Q: The target is a response regulator transcription factor from the Terrabacteria group, possibly a single domain of it: MKLAAVVADLMMYSRIEAVASAAGAGLVRVDTPAELPPPGELDLVLIDWSARHPDWAKAIRGWLGSNTSARVIMFGQHTDLVAHREARAAGLGPMVARSKLISDLARLID

The starting binder is a nanobody: QVQLVESGGGLVQVGGSLRLSCVVSGSAFDYATAGWYRQAPGKRREMVADISVQGTTNYAGSVKGRFTISRDNAKKTSYLQMNNVKPEDTGVYYCRLKLLREYWGQGTQVTVSS

Backbone model:
């Protein structure tokens, strides 16, 4: 299992890293989608959508290309209605609350 | 782990209706595309319908306009409403989840009789 996290917040990264390490999953951290490894090298990408820039939707879609083997999960504040709407409009999958992602992640990658 | 349990299969007359349900254990449902596939005797398994977490649906041409896929994320359940069924709809129907892996149910038999 190979994961990438697009996350600048080191506290959130530390929580993701703890879960990945406990599951024996590989994890790389990048600051932006442009820095992601090729999608064929990854099983799952976790994106801090609260840190998004306007070009992230295009960058993520360009990174995926026609490859659907990698999966994208976006996380952020559940009360941020603009972020939810923008995630839906981009067609990139759901944005979930940070706490929900952490509680689910071990089971997702187990 | 993730378990998928289909129900609602059985005998149905041509032109009739039947509703299939798939209850999923675990949180994978919250992140996954849910789908229904079918396999007729002597044929390969084929896609019938799928639905994304955000509600976007796709249908095989042979069922479009007759079948409706839906999902209830709170109950972790996907549904296939089969209307105006035809003999060619006979087969084993499998529930599928797709996220990191494919997860499949054991299947439920649908038999369309004249």
């Amino acid at each position: 299992m190979k994961l990438a996290a697009v996350v600048a917040d080191l506290m959130m990264y530390s929580r993701i890293e703890a879960v990945a390490s406990a599951a024996g999953a590989g994890l790389v951290r990048v600051d932006t989608p442009a820095e992601l490894p090729p999608p064929g090298e990854l099983d799952l990408v976790l994106i801090d959508w609260s840190a998004r820039h306007p070009d992230w939707a295009k960058a993520i879609r360009g990174w995926l290309g026609s490859n659907t083997s990698a999966r994208v999960i976006m996380f952020g504040q559940h009360t941020d209605l603009v972020a939810h709407r923008e995630a839906r409009a981009a067609g990139l999958g759901p944005m979930v609350a940070r706490s929900k992602l952490i509680s689910d992640l071990a089971r997702l990658i187990d | 782990q993730v378990q998928l349990v289909e129900s609602g299969g059985g005998l149905v007359q041509v032109g009739g209706s039947l509703r299939l349900s798939c209850v999923v254990s675990g949180s994978a449902f919250d992140y996954a595309t849910a789908g229904w596939y079918r396999q007729a005797p002597g044929k390969r398994r084929e896609m019938v319908a799928d639905i994304s977490v955000q509600g976007t649906t796709n249908y095989a041409g042979s069922v479009k306009g007759r079948f409706t896929i839906s999902r209830d994320n709170a109950k972790k359940t996907s549904y296939l409403q089969m209307n105006n069924v035809k003999p060619e709809d006979t087969g084993v129907y499998y529930c599928r989840l797709k996220l990191l892996r494919e997860y499949w149910g054991q299947g439920t038999q649908v038999t369309v009789s004249s």

Where do they meet?

A: The nanobody's CDR loops cover hydrophobic target residues, including I73, P94, V96 and L108, bordered by charged R71, K100, D104 and D110. Numbering is sequential along each chain, with no antibody scheme. All structures and binding effects here are computed, and would need experiments to confirm them. Each round tests a replacement in the binder against the reference, the best design so far.

Q: What does Y31F in CDR1 do?

A: Predicted binding is much weaker. Y31 lies against target I73, V96, D104 and L108 and hydrogen-bonds to D104. Phenylalanine gives no reliable pose, suggesting that the missing hydroxyl helps anchor the ring.

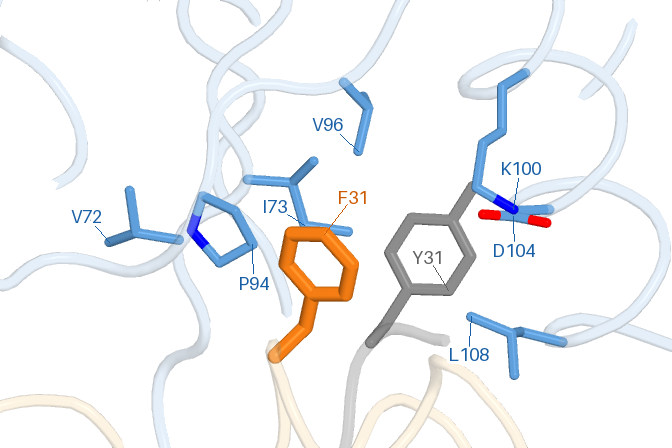
Y31F near target I73, V96, D104 and L108, with the old side chain gray, the new one orange and target residues blue. Each close-up shows one of several predicted models, with close polar atoms joined by dashes; the text counts only contacts that most of the models share.

Q: And L99K in CDR3?

A: It greatly weakens predicted binding. L99 touches target R71 and L108, with a backbone hydrogen bond to R71. Lysine leaves the placement uncertain, perhaps because it brings positive charge to a greasy spot beside an arginine.

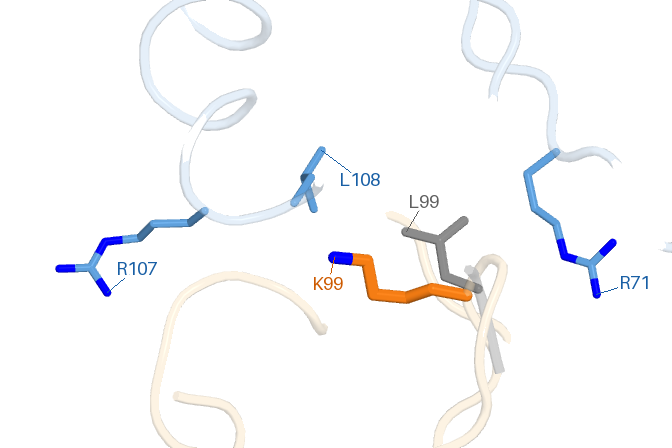
L99K laid onto the earlier pose, near target R71, R107 and L108.

Q: What about D30L in CDR1?

A: Predicted binding is weaker. D30 forms a salt bridge with target K100, though it also sits near the negative D104. Leucine cannot make that bridge and yields no dependable pose, so the attraction probably outweighs the repulsion.

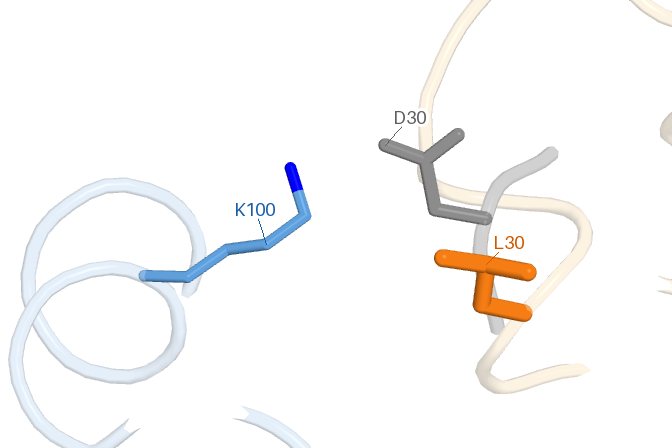
D30L beside target K100.

Q: How does L99E fare?

A: Much weaker binding is predicted. Glutamate might in principle pair with target R71, but no convincing pose emerges. Since both charges fare poorly, leucine's nonpolar contact with R71 and L108 seems to be what matters.

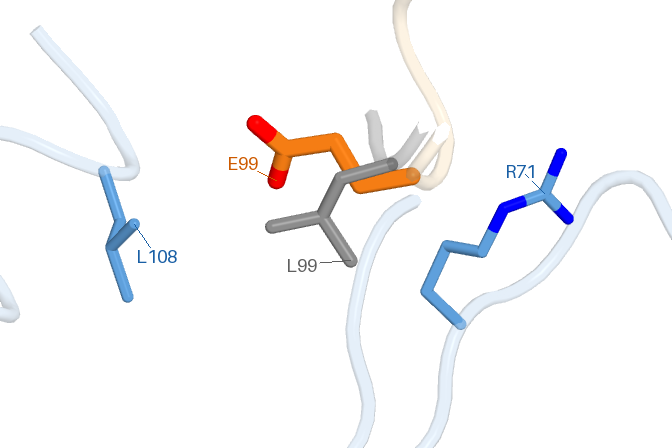
L99E laid onto the earlier pose, near target R71 and L108.

Q: Next door in CDR3, what does L100V do?

A: Predicted binding is about the same, and the reference stays. Binder L100 touches target M1, D43, L44 and R71, while the shorter valine reaches only M1 and D43. A smaller hydrophobic side chain apparently suffices.

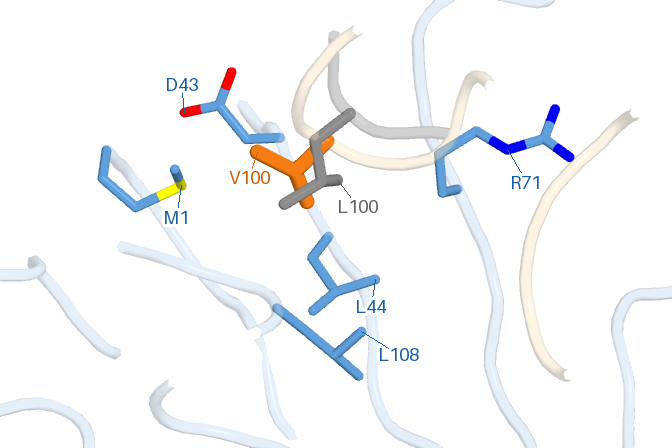
L100V near target M1, D43, L44 and R71.

Q: And Q54R in CDR2?

A: This replacement makes predicted binding far weaker. Q54 rests against target G93, in a loop, whereas the arginine variant has no trustworthy pose. Extra length or positive charge near target R88 could be responsible.

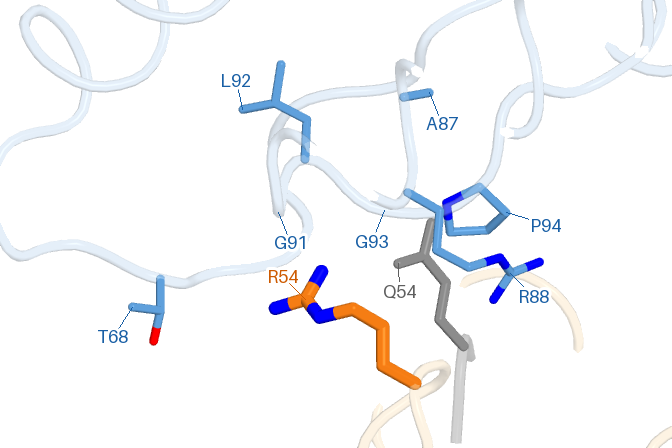
Q54R near target R88, G91, G93 and P94.

Q: What happens with R101A in CDR3?

A: Binding is predicted to weaken. Binder R101 hydrogen-bonds to the backbone of target D110, and with alanine the pose becomes uncertain. Losing a polar side chain at this edge may be the cost.

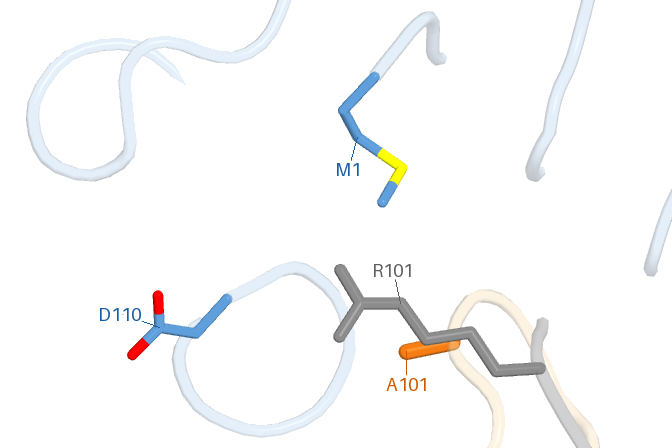
R101A near target M1 and D110.

Q: What about S27Y in CDR1?

A: Predicted binding is stronger, and this becomes the reference. Serine only grazes target D104 and R107. Tyrosine settles against both and L108, and hydrogen-bonds to the R107 backbone, while binder Q54 gains contact with target G91. The ring probably covers helix surface that serine leaves open.

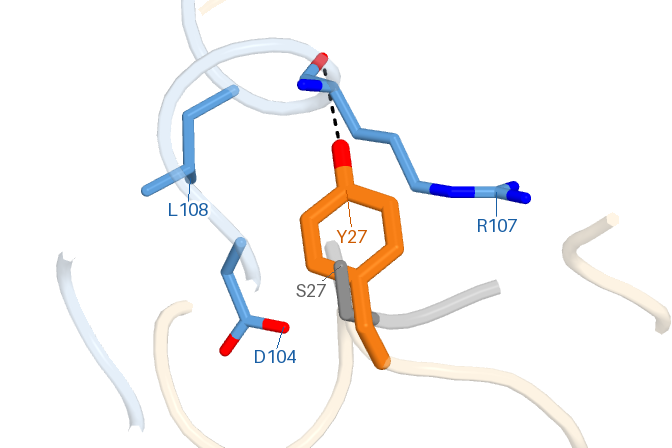
S27Y beside target D104, R107 and L108.

Q: With Y27 present, what does Y31F do?

A: Again, predicted binding is far weaker. In this reference Y31 also touches target P94 and K100 and retains its hydrogen bond to D104. Phenylalanine still gives no reliable pose, reinforcing the case for the hydroxyl.

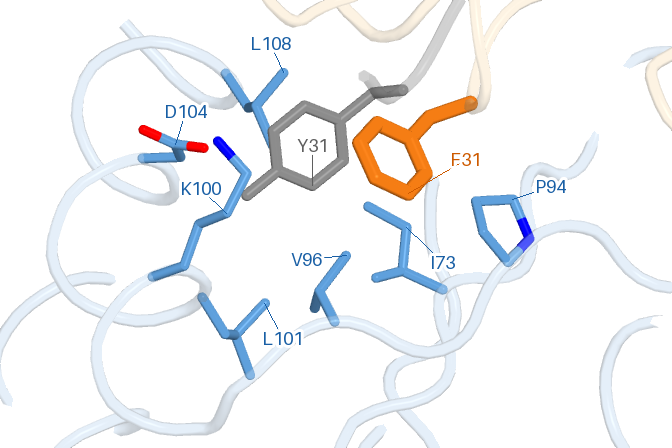
Y31F among target I73, P94, V96, K100, D104 and L108.

Q: And L99F?

A: It strengthens predicted binding and joins Y27 in the reference. Phenylalanine keeps leucine's contacts and backbone hydrogen bond and adds target L44, I73 and P94, probably filling the hydrophobic patch better. Elsewhere, binder R101 gains a hydrogen bond to the target R107 backbone, L100 loses target M1, and K98 sits near the like-charged target R71.

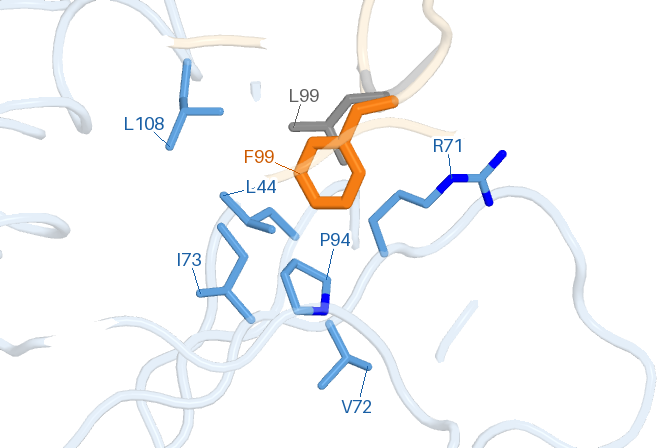
L99F among target L44, R71, I73, P94 and L108.

Q: How does R101F fare?

A: Predicted binding is much weaker. Arginine's hydrogen bonds to the target R107 and D110 backbones give way to ring contacts with M1, I109 and D110. Binder Y27 also loses target D104, and Q54 loses a hydrogen bond to the G93 backbone. Although K98 moves away from R71, the ring seems to unsettle the wider interface.

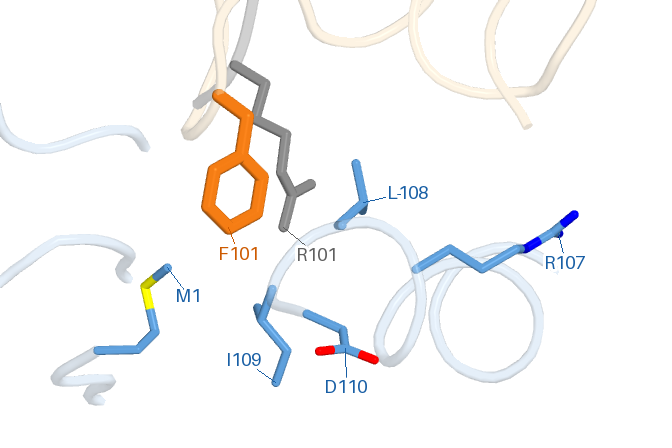
R101F near target M1, R107, I109 and D110.

Q: What does A32S in CDR1 do?

A: Stronger binding is predicted, so S32 is carried into the reference. Neither residue touches the target consistently, and contacts do not explain the gain. An effect on the loop holding Y31 is conceivable.

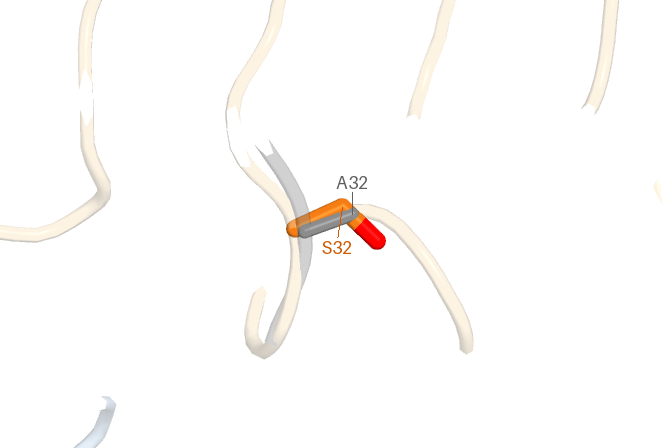
A32S, with no target residue close enough to draw.

Q: And A28V in the same loop?

A: Predicted binding weakens. Neither alanine nor valine makes lasting target contact, so the cause is unclear, though the branched side chain might disturb the loop.

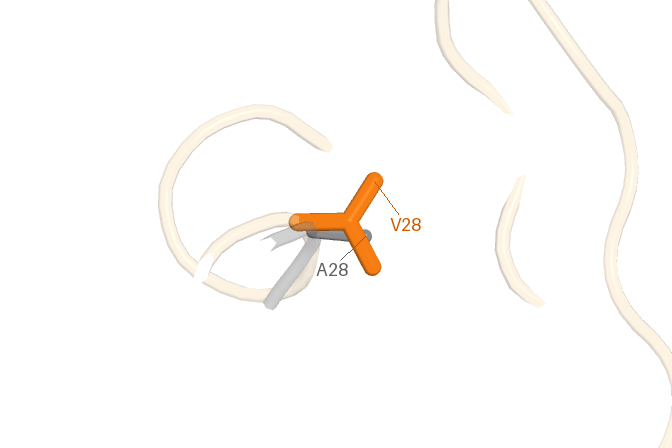
A28V, with no target residue near enough to show.

Q: With S32 present, what does R101F do?

A: Predicted binding is once more much weaker. The ring meets target I109 and D110 in place of arginine's hydrogen bonds. Binder L100 regains target M1, but F99 loses P94 and its backbone hydrogen bond to R71, suggesting that CDR3 is displaced.

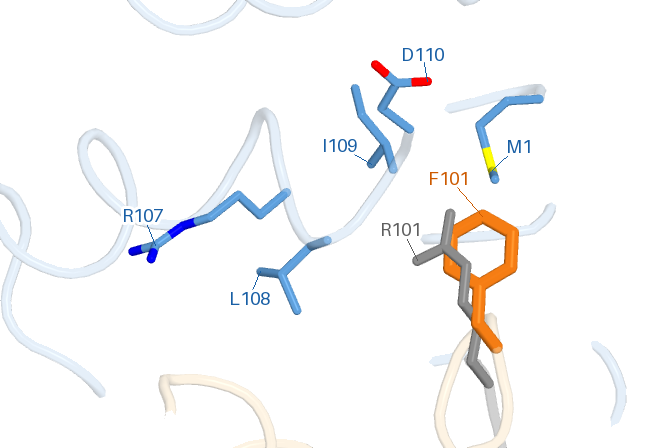
R101F near target R107, L108, I109 and D110.

Q: What about L100T?

A: The prediction is for far weaker binding. Leucine's contacts with target L44 and R71 give way to a hydrogen bond to the L108 backbone. Binder R101 gains a salt bridge with target D110 but loses its bond to R107. Similarly sized valine is tolerated in an earlier reference, so polarity is the likelier problem.

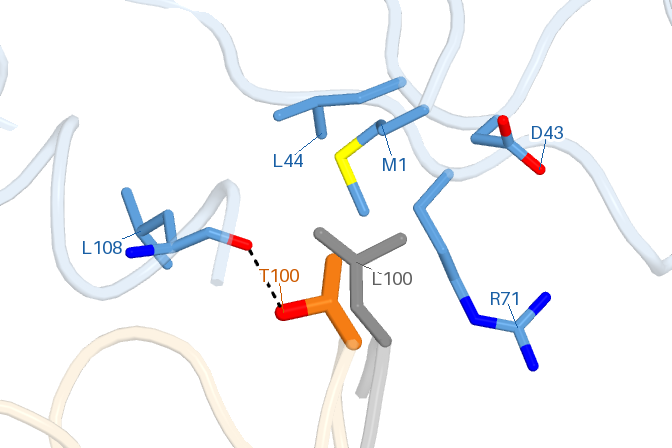
L100T near target L44, R71 and L108.

Q: And R101S?

A: Predicted binding is essentially unchanged, and the reference keeps R101. Serine makes no persistent target contact, so arginine's hydrogen bonds to R107 and D110 appear dispensable here. Polarity may be what separates both from alanine and phenylalanine, although the alanine result comes from an earlier reference.

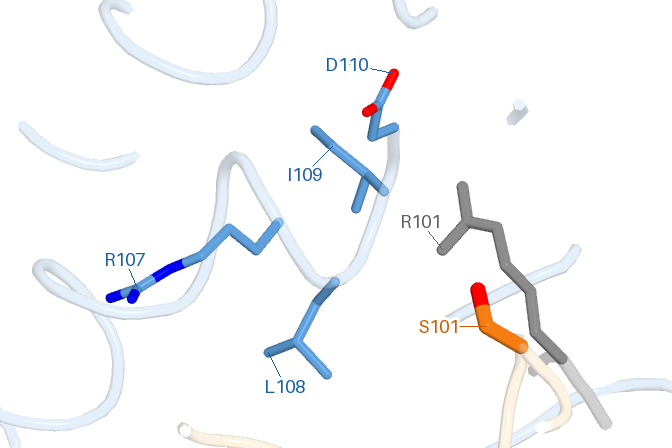
R101S near target R107, L108, I109 and D110.

Q: What does F99W do?

A: It makes predicted binding much weaker. F99 fits among target L44, R71, I73, P94 and L108, whereas tryptophan gives no credible pose. The double ring is probably too large for that space.

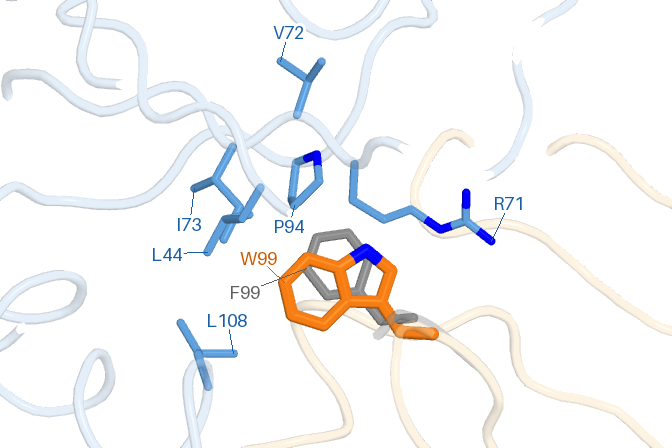
F99W among target L44, R71, I73, P94 and L108.

Q: Which design is best overall?

A: The one carrying S27Y, A32S and L99F: QVQLVESGGGLVQVGGSLRLSCVVSGYAFDYSTAGWYRQAPGKRREMVADISVQGTTNYAGSVKGRFTISRDNAKKTSYLQMNNVKPEDTGVYYCRLKFLREYWGQGTQVTVSS

Its predicted binding is far stronger than the starting nanobody's, and its interface is modelled with confidence.

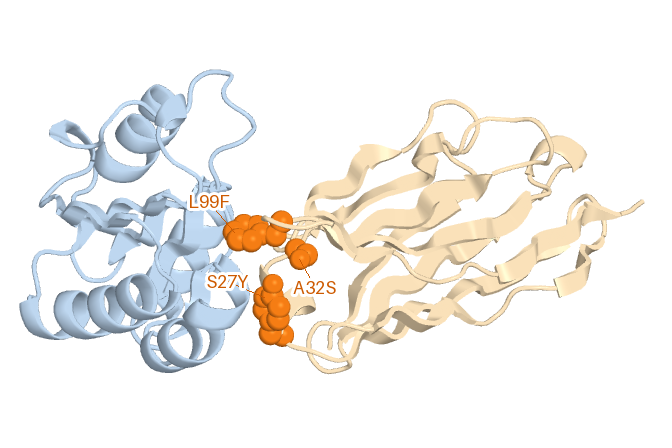
The final complex, target pale blue and binder pale orange, with side chains that differ from the start as orange spheres.

Q: What does this target want from a binder?

A: The predictions favor aromatic side chains over its hydrophobic patch and neighboring helix: binder F99 against target L44, I73, P94 and L108, Y31 with its hydroxyl bonded to target D104, and Y27 along D104, R107 and L108. Around these, they favor binder D30 paired with target K100, Q54 against the G91 to G93 loop, leucine or valine at binder position 100, and polar arginine or serine at 101. Away from direct contact, they prefer S32 and A28.

They disfavor charge or tryptophan at binder position 99, phenylalanine at 31 or 101, alanine at 101, threonine at 100, arginine at 54, leucine at 30 and valine at 28. Added bulk appears useful only where there is room for it, and a new hydrogen bond need not repay lost hydrophobic contact.